# Substitutions in a minibinder against a chorismate mutase family protein

The target is a chorismate mutase family protein from the Terrabacteria group, possibly a single domain of it.

Target sequence: MPVGNTAPLEALRGELDRIDEQLLDIIRRRIECCVRIADHKRENGVPMMQPHRIGIVQQRAAEYGAAHHVDRDFLRRLYEVIIEETCRVEDLVIAGDIAFPATGGGSIPE

The starting design is a 65-residue minibinder with three helices: SREREMARRMFIRRQFFKFFREYGSPDMSDEEFERLMRRFIEYMRREFGVVMSLEDLKDIVKNMN

Modelled complex:
Amino acid sequence: MPVGNTAPLEALRGELDRIDEQLLDIIRRRIECCVRIADHKRENGVPMMQPHRIGIVQQRAAEYGAAHHVDRDFLRRLYEVIIEETCRVEDLVIAGDIAFPATGGGSIPE
Amino acid sequence: SREREMARRMFIRRQFFKFFREYGSPDMSDEEFERLMRRFIEYMRREFGVVMSLEDLKDIVKNMN
């Protein structure tokens, strides 16, 4: 076993850590975007319920999985969890229990 | 309580996505999707004693996208 190859494990772990940071940040940003979309709908009288959108997002994830060798059922379930949490956060925002960052700038309100 | 209602909504959401995974399709028309929701409401009443209107369900599983 080449001794010089022990560094690749540490490099791979570093790469994984960066990926995980990006994943967490993207999930946060997705939730924020969905809250802004919901706020826009309420402000402009757009119906909150758009029946086919649930299926479209999950189908898109499943199609990505098929194209990139990620299990389709796993990605479908992953999006179920993400959407459930997003709905929970929106309920809290509508109830006035939490505030989410303002639109546009990405700046956190004080 | 607020906590009980939030827990109820999360339980219903979780059950709905499981139900949609088994019986739904991304290709569903609006009419087909509404029929699925009505079947889900009856299922929840039968299996768990959970009562909700169609308007309640639409609010609980609102389309976030």

The target's site is mostly helical. It combines nonpolar residues (I54, I83, C87 and the loop methionines M48 and M49) with acidic ones (E80, E84, E90, D91) and the basic pair K41 and R42.

All structures and binding changes here are computed predictions, not measurements. Each step alters the template, meaning the best design so far, and is compared with it. Substitutions are always in the binder.

## R13->Y and R14->A

In helix 1, R13 lies against target C87 and forms a salt bridge with target D91, while R14 pairs with target E84. Once R13->Y and R14->A are made, the predicted interaction is undermined. The variant has no reliable placement, plausibly because neither replacement offers positive charge to this acidic surface.

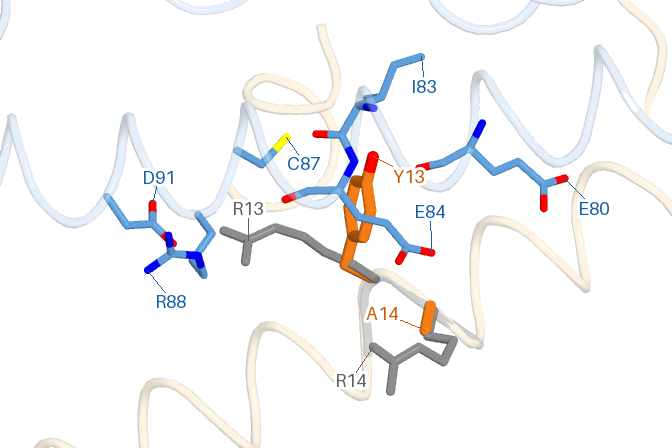
R13->Y and R14->A are overlaid on the template pose near target E84, C87 and D91, with old side chains gray, new ones orange and target residues blue. Here and below, any dashes link polar atoms that lie close in one sampled model; a bond that most other predictions lack is treated as absent in the text.

## R9->E and K58->R

R9 in helix 1 pairs with target D91, and K58 in helix 3 grazes target M49. My guess from the prediction is that R9->E with K58->R weakens binding. No dependable pose emerges. K58->R conserves charge, so the likelier culprit is a glutamate facing the target's aspartate.

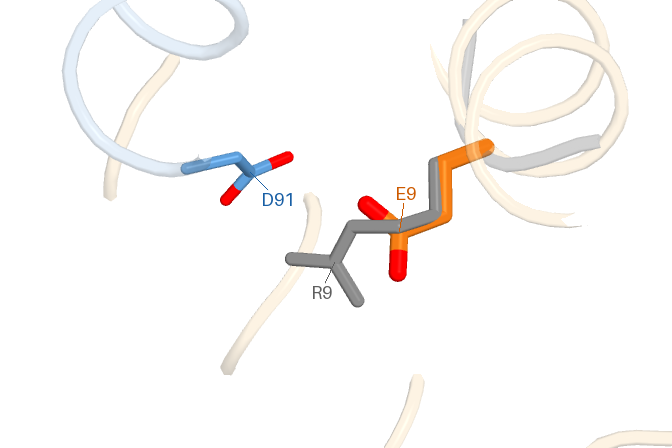
R9->E is overlaid on the template pose beside target D91.

## N63->M and M64->H

In the C-terminal tail, N63 brushes target K41 and M48, and M64 rests on target C87. With N63->M and M64->H in place, predicted binding stays about level, and the template is kept.

M63 reaches target M49 and I54 and makes a backbone hydrogen bond to target K41. H64 meets target A38 and M48 and hydrogen-bonds to target E90. Binder F17 loses target I54, so gains and losses may cancel.

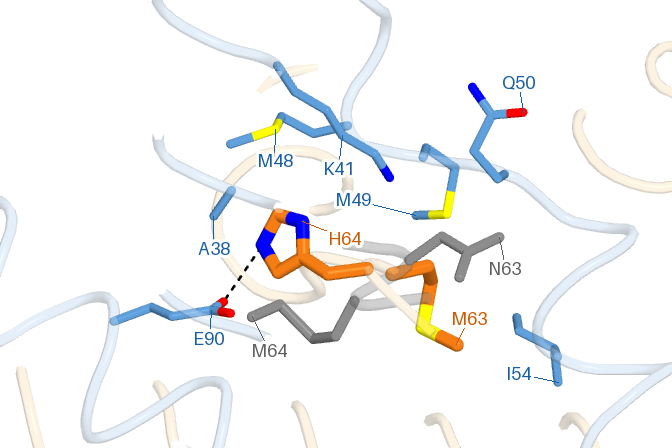
N63->M and M64->H are shown among target A38, K41, M48, M49, I54 and E90.

## R14->L and N63->D

R14 forms a salt bridge with target E84, while N63 only skims target K41 and M48. Once R14->L and N63->D are made, the modelled interaction is weakened, and the binder's position becomes uncertain. Leucine cannot replace the charge pairing, although either substitution could be responsible.

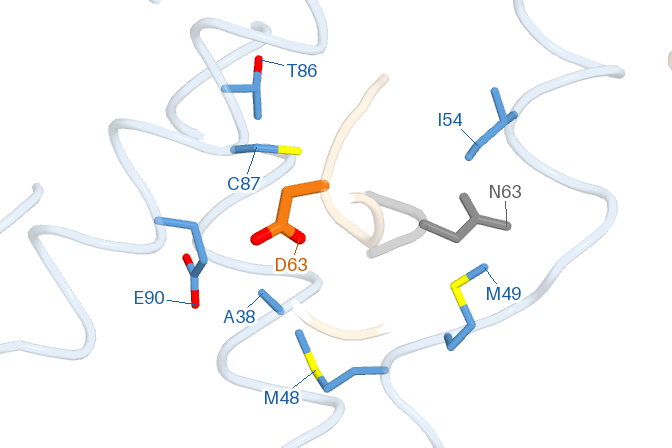
N63->D is overlaid on the template pose near target A38, M48 and E90.

## R13->A and F17->Q

R13 engages target C87 and D91. F17, one helical turn along, covers target I54, E80, I83 and E84. I expect from the prediction that R13->A with F17->Q weakens binding. No convincing complex forms, perhaps because the pair removes both charge and nonpolar bulk from the same face of helix 1.

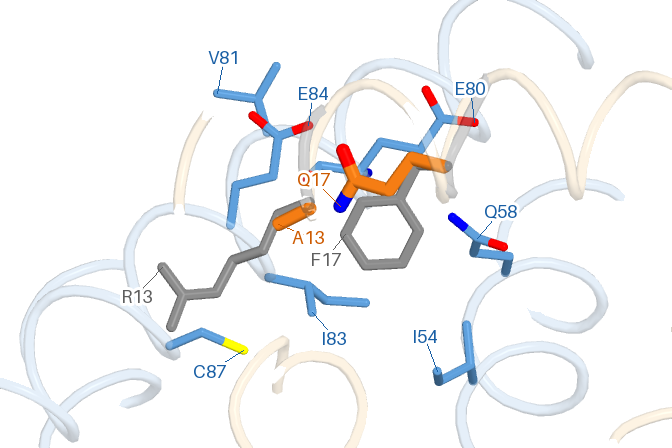
R13->A and F17->Q are overlaid on the template pose near target I54, E80, I83, E84 and C87.

## R13->Y and R21->H

R13 pairs with target D91, while R21, farther along helix 1, pairs with target E80 and touches target R76. With R13->Y and R21->H in place, predicted binding falls. The pose is again unresolved. Histidine is shorter than arginine and mostly neutral, so these substitutions probably sacrifice both salt bridges.

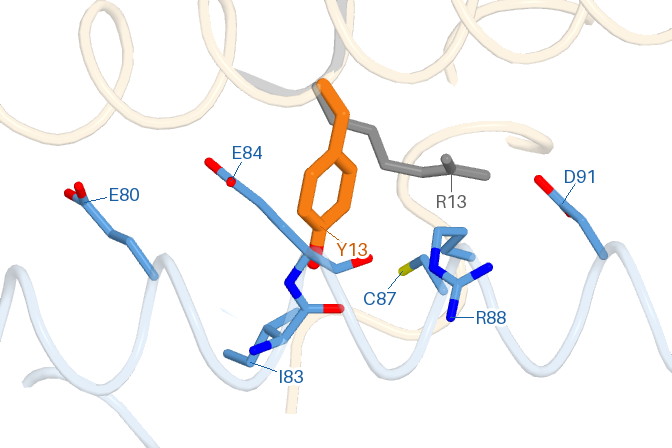
R13->Y is overlaid on the template pose near target E84, C87 and D91.

## M10->Q and F17->L

In helix 1, M10 lies along target E84 and R88, and F17 covers target I54, E80, I83 and E84. Once M10->Q and F17->L are made, the predicted interaction is greatly strengthened. This variant becomes the template.

Q10 keeps the methionine's contacts and adds a hydrogen bond to the backbone of target E84. L17 touches just target E80 and I83, and binder R21 settles against target E80. An amide may suit the polar surroundings, and the smaller leucine may let the helix sit better, but their contributions cannot be separated.

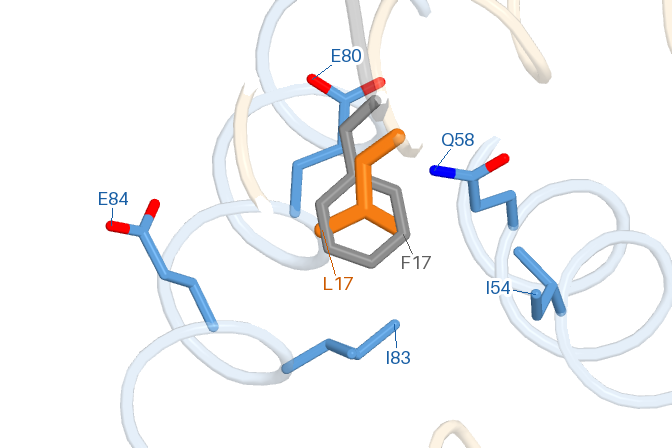
F17->L is shown beside target I54, E80, I83 and E84.

## N63->D and N65->Q

In this template's tail, N63 rests against target E90, and N65 makes only glancing contacts, including target R30, I37 and R53. My reading of the prediction is that N63->D with N65->Q strengthens binding, and both are carried forward.

D63 meets target A38 and forms a salt bridge with target K41, despite the nearby negative charge of target E90. Q65 lies against target I37 and R53, with a backbone hydrogen bond to target R30. Binder K62 gains a backbone hydrogen bond to target K41, while binder M64 leaves target C87. The tail seems better anchored. Since N63->D also appeared in the unfavorable pair with R14->L, that earlier loss may owe more to R14->L.

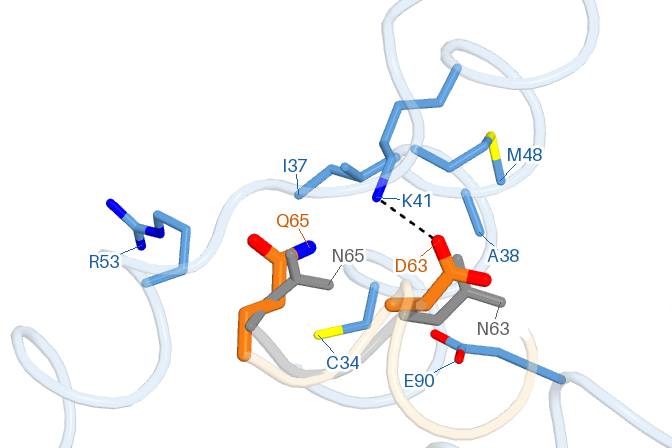
N63->D and N65->Q are shown among target I37, A38, K41, R53 and E90.

## K62->Q and M64->E

K62, at the end of helix 3, touches target M48 and makes a backbone hydrogen bond to target K41. M64 now sits against target I54 and I83. With K62->Q and M64->E in place, predicted binding falls sharply, and no credible pose remains. Placing a carboxylate against isoleucines is probably costly, though K62->Q may contribute.

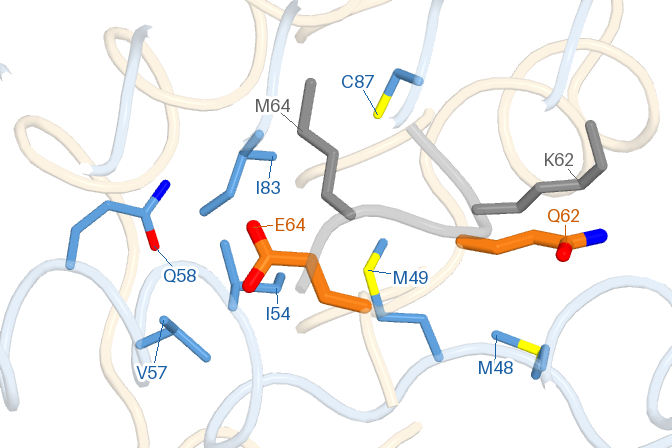
K62->Q and M64->E are shown near target M48, I54 and I83.

## V61->T and K62->H

V61 in helix 3 has no consistent target contact, while K62 engages target K41 and M48. Once V61->T and K62->H are made, the predicted interaction is strengthened, giving a new template.

T61 only grazes target M49. H62 keeps the lysine's contacts, also lies against target K41 and R42, and hydrogen-bonds to the backbone of target V46. Binder F16 and F20 gain target M49, while binder D63 gives up target K41 and pairs with target R42. The compact, hydrogen-bonding ring looks like the main contributor, though it is not tested alone.

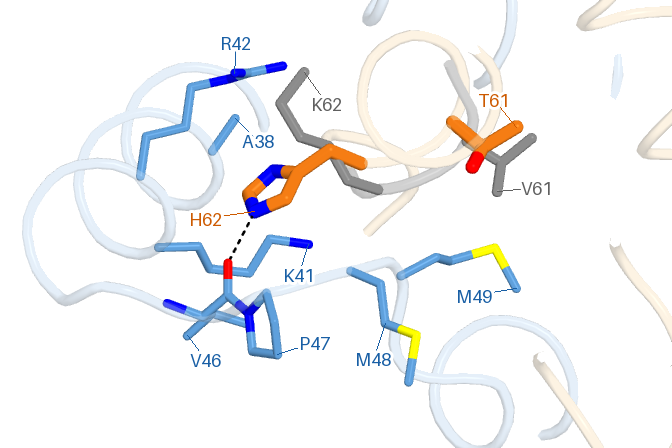
V61->T and K62->H are shown beside target K41, R42, V46, M48 and M49.

## H62->A and D63->N

H62 engages target K41, R42, V46 and M48. D63 pairs with target R42 and touches target A38 and E90. My guess from the prediction is that H62->A with D63->N weakens binding considerably.

A62 makes only faint contacts, and N63 stays against target A38 and E90 without the salt bridge. Binder F20 loses target M49, and binder D30 and F33 lose target M48, suggesting a looser hold on the whole loop.

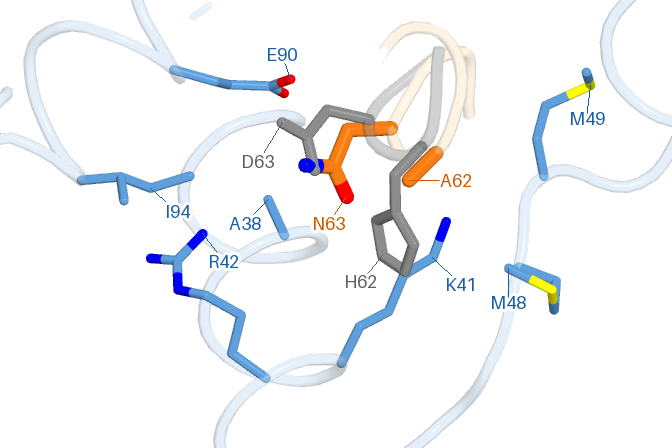
H62->A and D63->N are shown among target A38, K41, R42, M48 and E90.

## Q10->H and E34->Q

Q10 touches target R88 and hydrogen-bonds to the backbone of target E84. E34 in helix 2 rests on target M48. With Q10->H and E34->Q in place, predicted binding drops steeply, leaving no trustworthy pose. Histidine may be unable to reproduce the glutamine's hydrogen bond, but the contacts do not settle the cause.

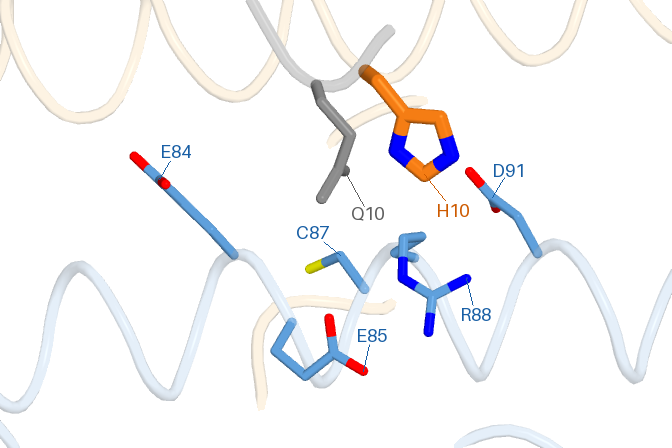
Q10->H is shown near target E84 and R88.

## Q10->F and R13->P

Q10 engages target E84 and R88, and R13 engages target C87 and D91. Once Q10->F and R13->P are made, the predicted interaction is severely undermined. The binder finds no clear placement. Neither new side chain can make the old polar contacts, and proline probably distorts helix 1.

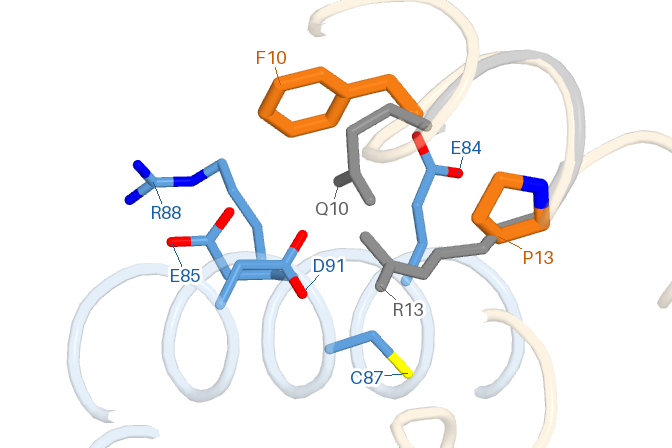
Q10->F and R13->P are overlaid on the template pose near target E84, C87, R88 and D91.

## E34->N and M64->R

E34 touches target M48, and M64 now lies against target M49 and I83. I expect from the prediction that E34->N with M64->R greatly weakens binding.

The pose shifts, N34 has no lasting contact, and R64 merely brushes target E90. Binder F16 and F20 both lose target M49. A charged side chain at 64 probably suits the nonpolar patch poorly, although the shorter N34 may also matter.

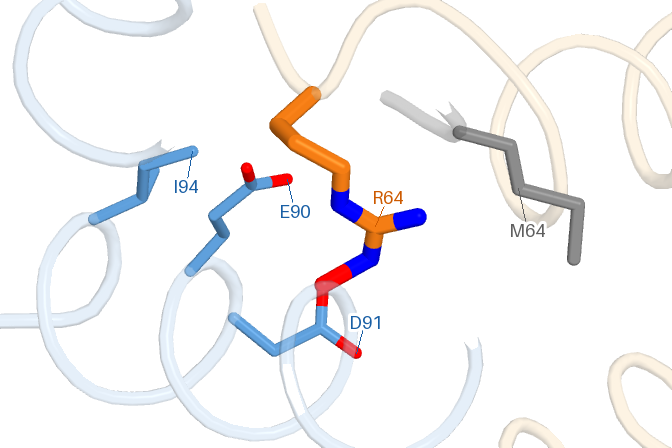
M64->R is shown near target E90, D91 and I94, with the template overlaid on the new pose.

## Q10->M and Q65->N

Both substitutions restore starting residues. Q10 hydrogen-bonds to the backbone of target E84, while Q65 hydrogen-bonds to target R30 and lies against target I54 and I83. With Q10->M and Q65->N in place, predicted binding falls a long way.

The binder moves. M10 touches target E84, C87 and R88 without the hydrogen bond. N65 makes a backbone hydrogen bond to target R30 but trades the isoleucines for target C34. Glutamine's combination of reach and polarity may matter at either position or both.

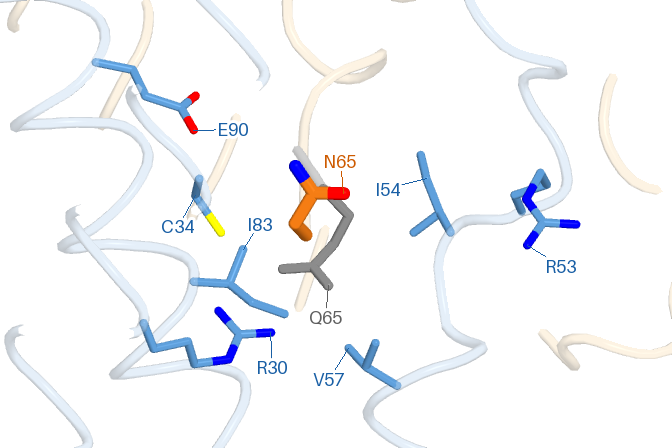
Q65->N is shown among target R30, C34, I54 and I83.

## F33->W and M64->K

F33 in helix 2 covers target M48, M49 and P51, and M64 touches target M49 and I83. Once F33->W and M64->K are made, the predicted interaction is much weaker.

In a shifted pose, W33 meets target H52 and hydrogen-bonds to the backbone of target P51, while K64 touches only target M48. Binder F16 and F20 again lose target M49. The larger ring, the new charge or both may disrupt the nonpolar cluster there.

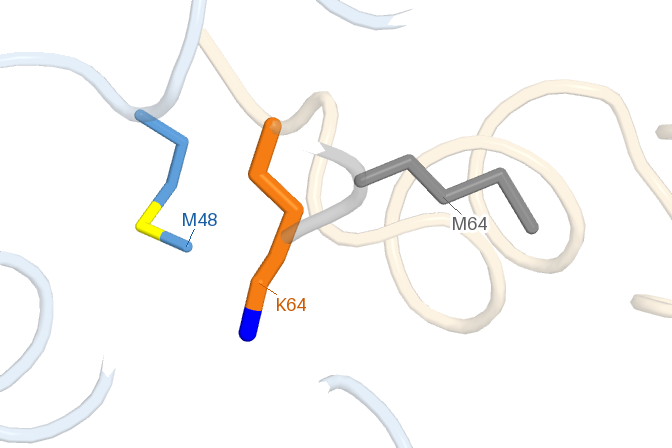
M64->K is shown beside target M48, with the template overlaid on the new pose.

## The resulting design

The best design overall carries M10->Q, F17->L, V61->T, K62->H, N63->D and N65->Q. It has a confidently modelled interface and is predicted to bind far better than the start.

Final sequence: SREREMARRQFIRRQFLKFFREYGSPDMSDEEFERLMRRFIEYMRREFGVVMSLEDLKDITHDMQ

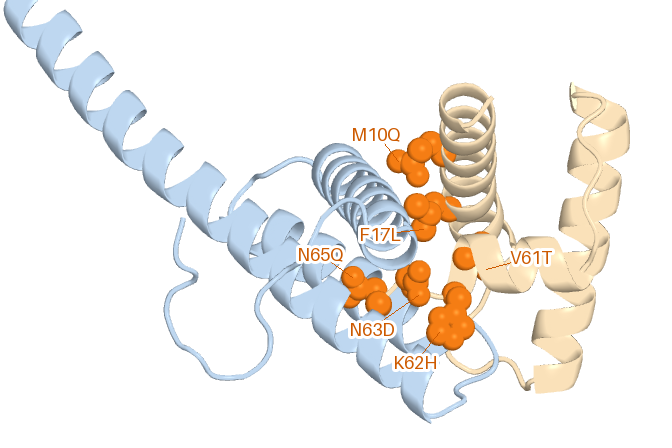
The final complex shows the target in pale blue, the binder in pale orange and the substituted side chains as orange spheres.

## What this target wants

Every step changes two positions, so preferences for single residues are inferences. Along helix 1, the predictions favor arginines at 9, 13, 14 and 21, facing target D91, E84 and E80. They also favor glutamine at 10, which reaches the backbone of target E84, together with leucine at 17 against target I83.

Around target M48 and M49, the predictions favor a nonpolar cluster of binder F16, F20, F33 and M64. Near the C-terminus, they favor histidine at 62 (introduced with T61) against target K41, R42 and V46, aspartate at 63 near target R42, and glutamine at 65 reaching target R30.

They argue against removing the helix 1 arginines, putting proline in that helix or placing a charge at 64. Variants that replace Q10 or E34, trim H62 to alanine, shorten Q65 or enlarge F33 are also predicted to bind much more weakly.